Designing a nanobody against a DUF2442 domain-containing protein

The target is a bacterial DUF2442 domain-containing protein, possibly just one domain of it.

Target sequence: MVEVNKAKYLGDYVINLSFNNGRSGNVNLEESLFNDKRAAFAVLRDKSEFSKFKVEHSTLVWGDEFELAAEYLFFLAFKDDPELQDQFKAWGYVA

The binder is a nanobody, which starts as: EVQLVESGGGTVQPGGSLRLSCEVSGTSFNFNNAGWDRQAPGKQRELVATISIFGGIKYADSVKGRFAISRDKDKNTVYLEMNNLKPEDTAVYYCDVRHFLRIRSGPSRSWGQGTQVTVSS

Predicted complex (target, then binder):
């Protein structure tokens, strides 16, 4: 099971994430936030609000309002890592 | 908000084919998984097929080799091609999207209203 251990804000919509497999990677969430047109999430496009994330229950959250799935964050961080492609196939993330 | 509109259901004879469509608005498949469930009369809802935003596909054992899930990213639409249909495939078919970015007090999935598929001789 994928778990987020630590998160560090790098500015803009970029977060450095440490995972329970001992790896760290950067995710850029700009496309995620701007492609989701649900009005409730517009607040996260404000960088001052975006930067208020925390790690709770082994994933990223914003207060009691929003969360991102840890497996999605893990894929974004490592999608181009050749060492993990077999694992992504086993999870059904890639063909 | 997220809206899912299914179409393509109908009545066919055993061995026939149908193609279901689900047009999704208010979100993008690049950030969500999509799938099809079905519910036959008097039965519980069951998973039929899923497609991840990364291209991974899974099927229920009962439909493998007969059904094919696909998507069109430009039209934000997911499809279910159903071939060699059997009477036991008769059900209401529901499209769904699983959200990676979620409202914590809200549902993790959004569903359409469903489309009826009837296979009868």
């Amino acid at each position: 099971m994928v778990e987020v251990n630590k998160a560090k804000y790098l500015g803009d919509y970029v977060i450095n994430l440490s995972f329970n497999n001992g790896r760290s990677g950067n995710v850029n969430l700009e496309e995620s936030l701007f492609n989701d047109k649900r009005a409730a999430f517009a607040v996260l496009r404000d960088k001052s609000e975006f930067s208020k994330f925390k790690v709770e229950h082994s994933t990223l959250v914003w207060g009691d309002e929003f969360e991102l799935a840890a497996e999605y964050l893990f894929f974004l961080a490592f999608k181009d890592d050749p060492e993990l492609q077999d694992q992504f196939k086993a999870w059904g993330y890639v063909a | 908000e997220v809206q899912l509109v299914e179409s393509g259901g109908g009545t066919v004879q055993p061995g026939g084919s149908l193609r279901l469509s689900c047009e999704v608005s208010g979100t993008s498949f690049n950030f969500n998984n999509a799938g099809w469930d079905r519910q036959a009369p008097g039965k519980q809802r069951e998973l039929v097929a899923t497609i991840s935003i990364f291209g991974g596909i899974k099927y229920a054992d009962s439909v493998k080799g007969r059904f094919a899930i696909s998507r069109d990213k430009d039209k934000n639409t997911v499809y279910l091609e159903m071939n060699n249909l059997k009477p036991e495939d008769t059900a209401v078919y529901y499209c769904d999207v699983r959200h990676f970015l979620r409202i914590r007090s809200g549902p993790s999935r959004s569903w359409g209203q469903g489309t009826q598929v009837t296979v009868s001789s």

The site on the target includes helical residues such as Leu33, Phe41 and Tyr72, acidic strand residues such as Glu56, Glu65 and Glu67, and loops carrying Arg38 and Tyr93. The nanobody meets it mainly through its second and third binding loops, CDR2 and CDR3. Residues are numbered sequentially along each chain, without an antibody numbering scheme.

Every structure and every shift in binding here comes from computation rather than experiment. Each mutant is made from the current lead, the best design so far, and compared with it. All changes are in the binder.

1. Problem: In CDR2, Phe54 rests against the target's Tyr72, Phe75 and Tyr93, while Gly56 grazes target residues Gly92 to Ala95. What follows from changing phenylalanine 54 to threonine and glycine 56 to glutamate? Solution: The mutant is expected to be a much weaker binder, and the starting design stays. It cannot be placed reliably on the target, so its contacts are unknown. Losing an aromatic ring, crowding the glycine position, or both could be responsible.

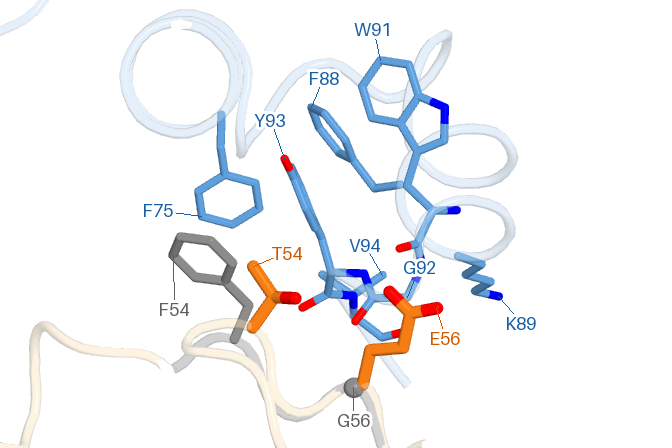
Phenylalanine 54 to threonine and glycine 56 to glutamate, laid onto the earlier pose, with old side chains gray, new ones orange, and target residues including Phe75, Gly92 and Tyr93 blue. In every panel, a dashed line is a polar contact in that particular model; the text counts only contacts that most of the models share.

2. Problem: In CDR3, Leu101 touches the target's Phe41 and Leu68, and Arg102 forms a salt bridge with target Glu67. What if we change leucine 101 to tryptophan and arginine 102 to tyrosine? Solution: The modelled interaction gets stronger, and this mutant becomes the current lead. Trp101 keeps the leucine's partners, reaches the target's Leu29, Leu33, Leu44 and Trp62, and hydrogen-bonds to its Ser32. Tyr102 gives up the salt bridge but lies against target Glu67 and Ala69. Better filling of a hydrophobic pocket is a plausible cause, though this mutant cannot separate the two changes.

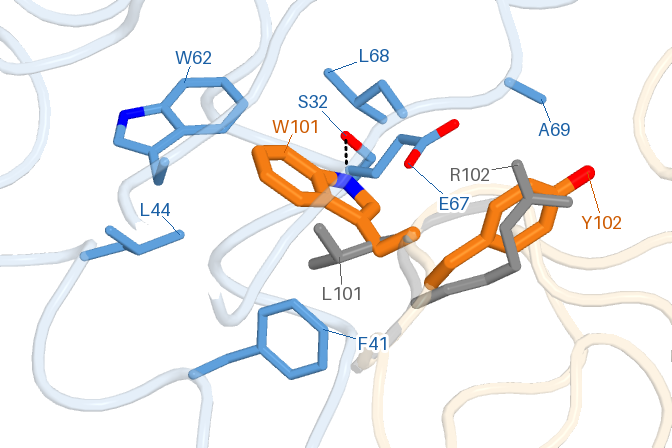
Leucine 101 to tryptophan and arginine 102 to tyrosine, with target residues including Ser32, Phe41, Trp62 and Glu67.

3. Problem: Arg104 in CDR3 makes a salt bridge with target Glu67 and a hydrogen bond to target His57. How does changing arginine 104 to leucine play out? Solution: A weaker binder is expected, so the change is dropped. Leucine lies along target Asp64 to Glu67 and keeps a backbone hydrogen bond with Glu65, but loses the arginine's polar links. This acidic stretch probably prefers a positive charge.

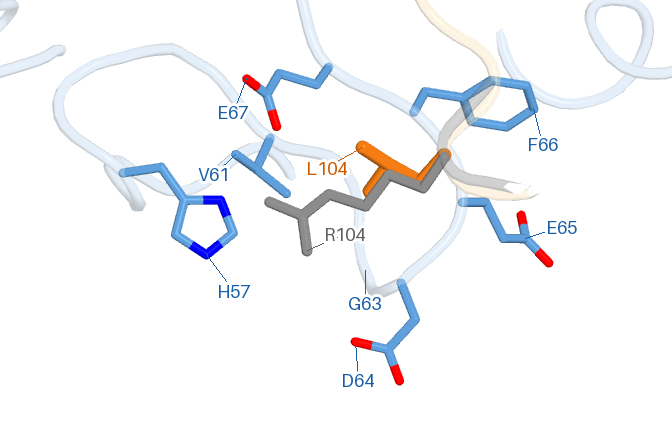
Arginine 104 to leucine, beside target His57 and Asp64 to Glu67.

4. Problem: Ile53 in CDR2 has no lasting contact with the target. Does changing isoleucine 53 to alanine matter? Solution: The mutant is expected to be a stronger binder and takes over as the current lead. Alanine makes no consistent contact either, and binder His99 loses a hydrogen bond to target Arg38. The contacts do not explain the gain.

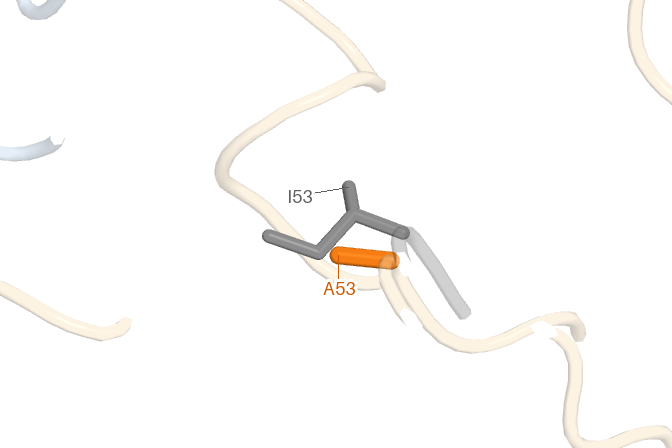
Isoleucine 53 to alanine, with no target residue near enough to draw.

5. Problem: Phe100 in CDR3 sits against the target's Tyr72 and Tyr93, and its backbone bonds to target Ala69. What comes of changing phenylalanine 100 to asparagine? Solution: The modelled interaction gets weaker, and phenylalanine stays. Asn100 retains the backbone bond and the Tyr72 contact but no longer reaches Tyr93. A small polar amide seems a poor substitute for a ring spanning both tyrosines.

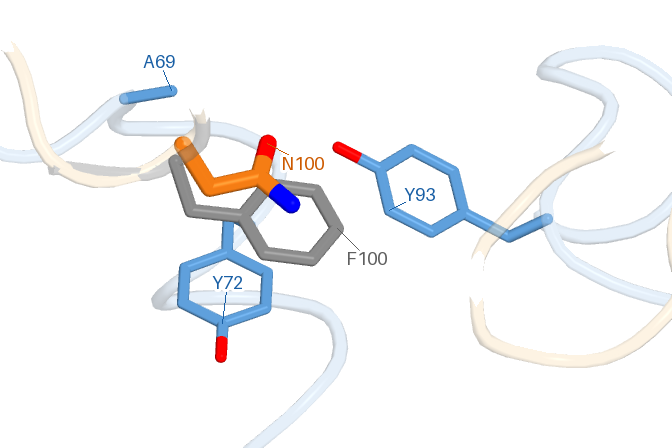
Phenylalanine 100 to asparagine, with target Ala69, Tyr72 and Tyr93.

6. Problem: In the current lead, Arg104 pairs with the target's Glu56 and Glu67 and hydrogen-bonds to its His57. What does arginine 104 to leucine do now that the binder carries Ala53? Solution: The modelled interaction is about the same, and the current lead stands. Leucine again trades those polar links for contact along target Asp64 to Glu67. That packing may sometimes compensate, but the contacts do not show why the result differs from mutant 3.

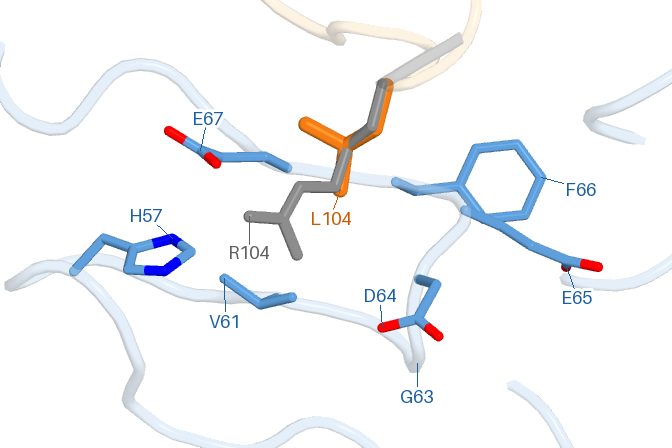
Arginine 104 to leucine, near target His57, Glu65 and Glu67.

7. Problem: Gly55 in CDR2 brushes target Tyr93 to Ala95, and Phe100 spans target Tyr72 and Tyr93. What happens with glycine 55 to serine plus phenylalanine 100 to leucine? Solution: This is expected to be a far weaker binder, and neither change is kept. Ser55 adds no firm contact, Leu100 misses Tyr93, and binder Gly56 loses its backbone hydrogen bond with that same tyrosine. Both changes may loosen the hold on this target loop, in unknown shares.

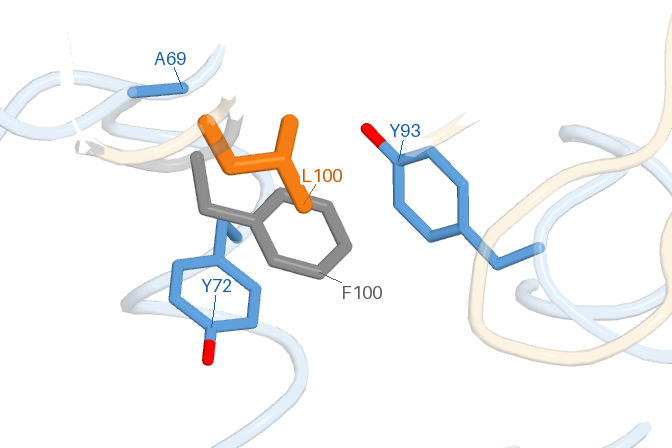
Phenylalanine 100 to leucine, with target Ala69, Tyr72 and Tyr93.

8. Problem: Given how lightly Gly55 meets target Tyr93 to Ala95, what should we expect from glycine 55 to methionine alone? Solution: The modelled interaction weakens, so glycine remains. The long side chain only skims target Tyr93 and Ala95. Glycine permits backbone angles that other residues resist, and CDR2 may depend on that freedom.

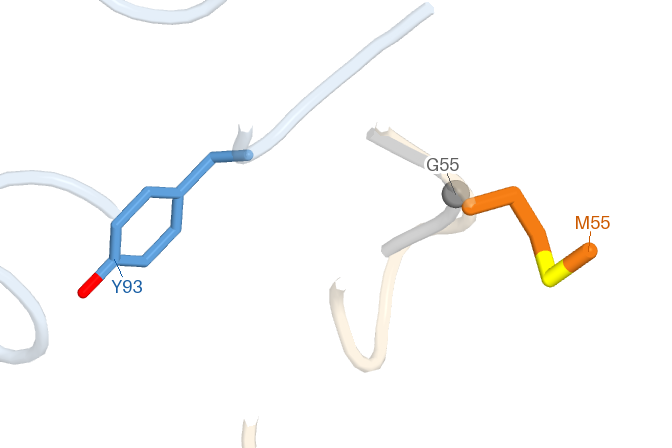
Glycine 55 to methionine, next to target Tyr93.

9. Problem: Take again Gly55, at the edge of target Tyr93 to Ala95, and Phe100, against target Tyr72 and Tyr93. How does the binder fare with glycine 55 to leucine and phenylalanine 100 to isoleucine? Solution: The modelled interaction gets much weaker, and the pair is discarded. Leu55 hardly meets Tyr93, while Ile100 keeps Tyr72 and loses Tyr93. The likely costs resemble those in mutant 7: a less adaptable loop and a missing aromatic ring.

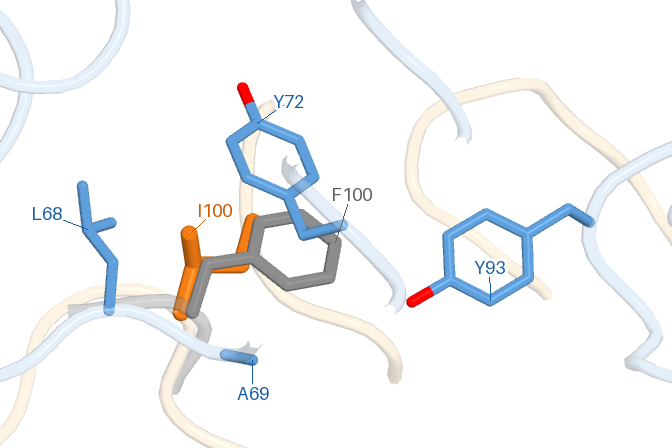
Phenylalanine 100 to isoleucine, among target Leu68, Ala69, Tyr72 and Tyr93.

10. Problem: Tyr102 lies against the target's Glu67 and Ala69, with a backbone bond to Glu67. What is the effect of tyrosine 102 to arginine, restoring the starting residue? Solution: A stronger binder is expected, and it becomes the current lead. Arg102 keeps the backbone bond and the Ala69 contact, while binder Arg104 gains contacts with target Val61 and Gly63. Positive charge may suit this acidic region, although the original salt bridge does not reappear. The result also suggests that Trp101 drove the gain in mutant 2.

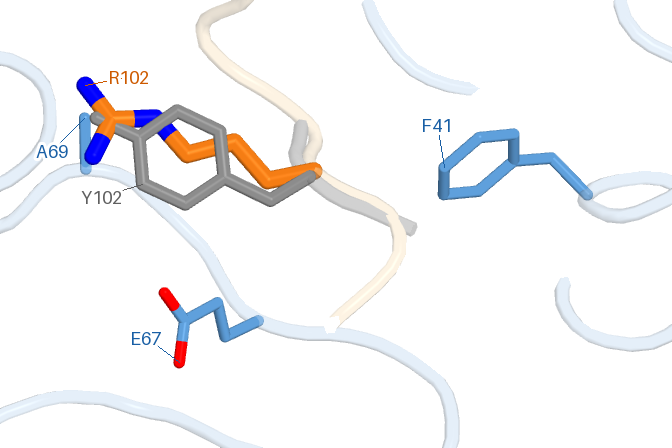
Tyrosine 102 to arginine, with target Phe41, Glu67 and Ala69.

11. Problem: His99 in CDR3 leans on target Arg38, and Phe100 on target Tyr72 and Tyr93. Where do histidine 99 to phenylalanine and phenylalanine 100 to asparagine take us? Solution: The mutant is expected to be a weaker binder and is set aside. Phe99 still meets Arg38, but Asn100 loses Tyr93, and binder Arg104 sheds some contacts. This echoes mutant 5, though either change could contribute.

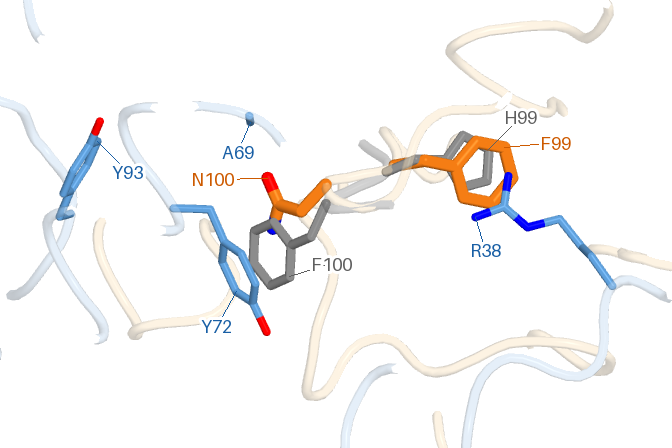
Histidine 99 to phenylalanine and phenylalanine 100 to asparagine, with target Arg38, Ala69, Tyr72 and Tyr93.

12. Problem: Phe54 nestles among the target's Tyr72, Phe75 and Tyr93. What results from changing phenylalanine 54 to serine? Solution: The modelled interaction gets weaker, leaving the current lead in place. Serine touches Phe75 and hydrogen-bonds to the Tyr93 backbone, but the packing against both tyrosines is gone, and binder Phe100 also loses Tyr93. The new bond apparently cannot repay the disruption of this aromatic cluster.

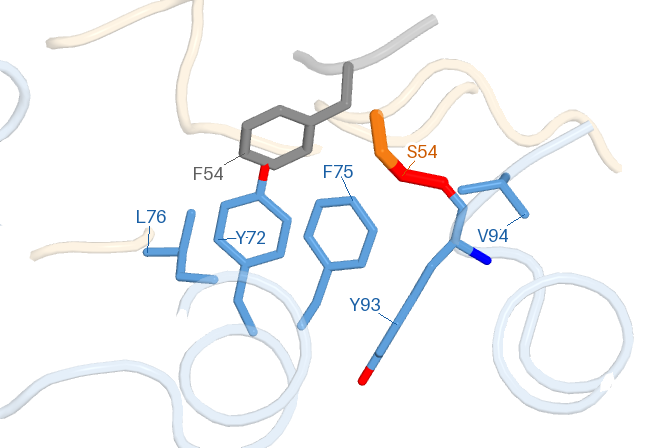
Phenylalanine 54 to serine, with target residues including Tyr72, Phe75 and Tyr93.

13. Problem: Arg104 now forms salt bridges with target Glu56 and Glu67, hydrogen-bonds to His57 and Gly63, and lies along Val61 and Asp64 to Glu67. What does arginine 104 to leucine do in this setting? Solution: The expectation is a weaker binder, so arginine is retained. Leucine preserves much of the packing but none of the side-chain polar links, and binder Arg102 picks up a salt bridge to Glu67. Across three backgrounds leucine at best breaks even, suggesting that packing alone is an unreliable replacement for charge.

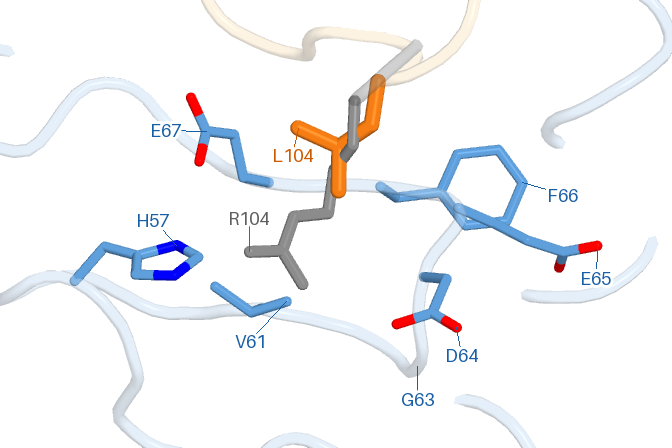
Arginine 104 to leucine, alongside target His57, Val61 and Gly63 to Glu67.

14. Problem: Ile57 in CDR2 just reaches target Gly92, while Phe100 contacts target Tyr72 and Tyr93. What about isoleucine 57 to threonine together with phenylalanine 100 to asparagine? Solution: The modelled interaction becomes weaker, and both changes are dropped. Thr57 remains peripheral, and Asn100 again loses Tyr93. The missing ring could account for the result, so the threonine's own effect is unresolved.

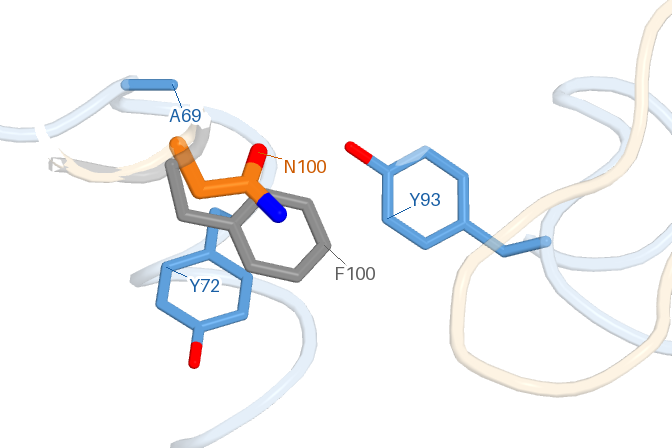
Phenylalanine 100 to asparagine, near target Ala69, Tyr72 and Tyr93.

15. Problem: His99 rests against target Arg38. How does histidine 99 to phenylalanine do by itself? Solution: It is expected to give a weaker binder, and histidine stays. Phe99 touches Arg38 too, while binder Arg104 loses contact with target Val61. A polar ring may be the better neighbour for arginine, but the contacts offer little explanation.

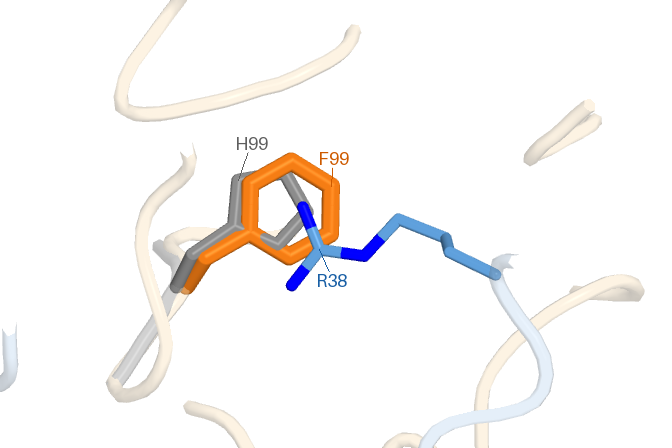
Histidine 99 to phenylalanine, beside target Arg38.

16. Problem: The backbone of Gly56 hydrogen-bonds to the backbone of target Tyr93. What happens on changing glycine 56 to serine? Solution: The modelled interaction gets far weaker, and the current lead holds. Ser56 has no stable contact with the target, and binder Ser52 also loses its hold on Tyr93. Even a small side chain probably disturbs the close approach of CDR2, which would fit mutant 1 as well.

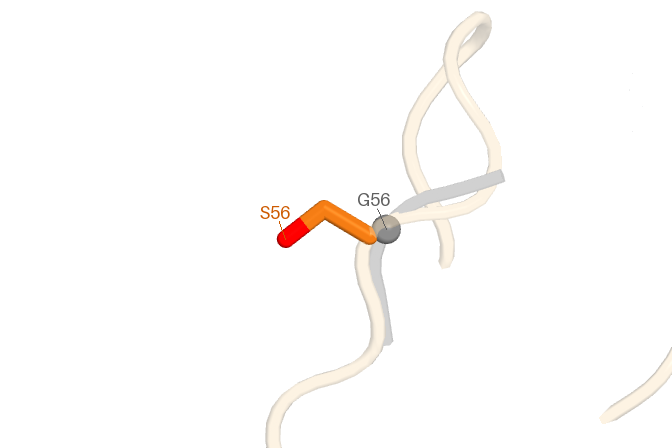
Glycine 56 to serine, with the old binder laid onto the new pose and no target residue near enough to draw.

17. Problem: Arg102 touches target Ala69 and shares a backbone bond with target Glu67. What follows from arginine 102 to asparagine? Solution: A much weaker binder is expected, so the change is not kept. The backbone bond survives, but the Ala69 contact goes, and binder Arg104 loses target Gly63, Asp64 and Phe66. Since both arginine and tyrosine can reach Ala69, side-chain length may matter here alongside charge.

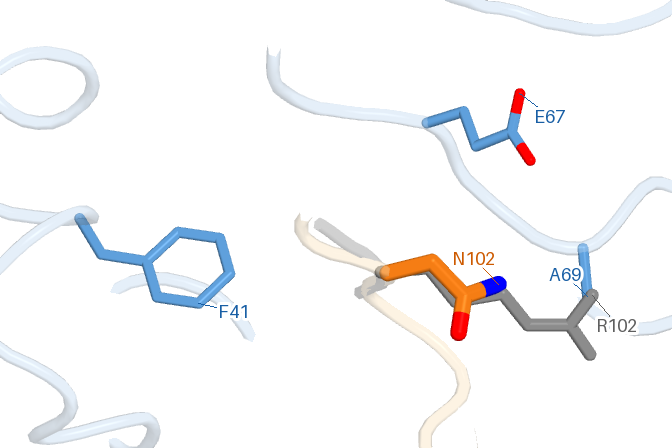
Arginine 102 to asparagine, with target Phe41, Glu67 and Ala69.

18. Problem: Ser52 in CDR2 hydrogen-bonds to the backbone of target Tyr93, and Arg104 bridges target Glu56 and Glu67. What do serine 52 to glycine and arginine 104 to asparagine produce? Solution: The modelled interaction becomes much weaker, and neither is carried forward. Gly52 loses Tyr93 and merely grazes target Gly92. Asn104 bonds to the backbone of target Asp64 but cannot form salt bridges. Two separate anchors seem to suffer, and the cost cannot be divided between them.

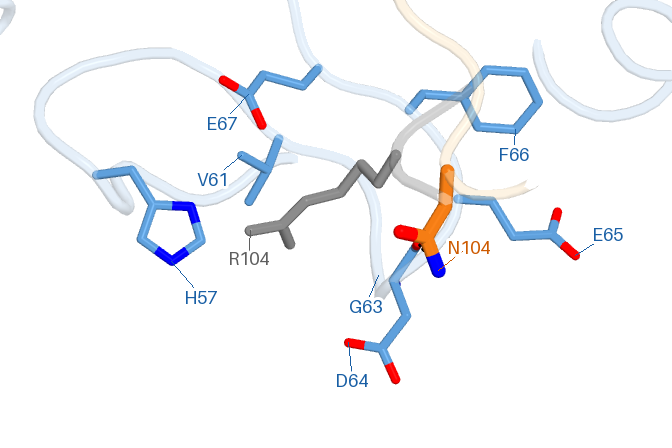
Arginine 104 to asparagine, with target residues including His57, Asp64 and Glu67.

The best design overall is mutant 10: EVQLVESGGGTVQPGGSLRLSCEVSGTSFNFNNAGWDRQAPGKQRELVATISAFGGIKYADSVKGRFAISRDKDKNTVYLEMNNLKPEDTAVYYCDVRHFWRIRSGPSRSWGQGTQVTVSS

It differs from the start by isoleucine 53 to alanine and leucine 101 to tryptophan. It is expected to be a much stronger binder than the starting nanobody, and its interface is predicted with confidence.

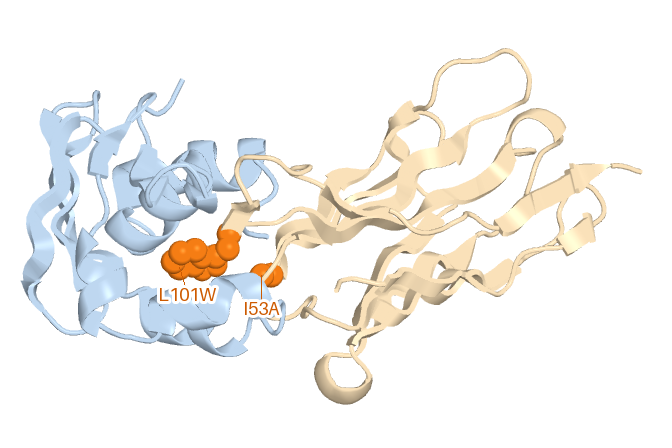
The final complex, with the target pale blue, the binder pale orange, and the changed side chains, Ala53 and Trp101, as orange spheres.

What, then, does this target want? The predictions favor a CDR3 whose backbone pairs with the target's Glu65, Glu67 and Ala69, and whose side chains match the surfaces around them. That means an aromatic ring at binder position 100 for target Tyr72 and Tyr93, tryptophan at 101 for the hydrophobic pocket around target Phe41 and Trp62, and long, positive arginines at 102 and 104 along the acidic strand. Histidine is preferred to phenylalanine at 99.

In CDR2, the predictions favor phenylalanine at 54 for the target's aromatic cluster and glycines at 55 and 56 beside its Tyr93 loop. Binder Ser52 bonds to that loop too, though it is never changed alone, and alanine does better than isoleucine at 53 for reasons the contacts leave open. The changes to avoid, by these predictions, are adding side chains to those glycines, removing the rings at 54 and 100, and replacing either arginine with a short neutral residue.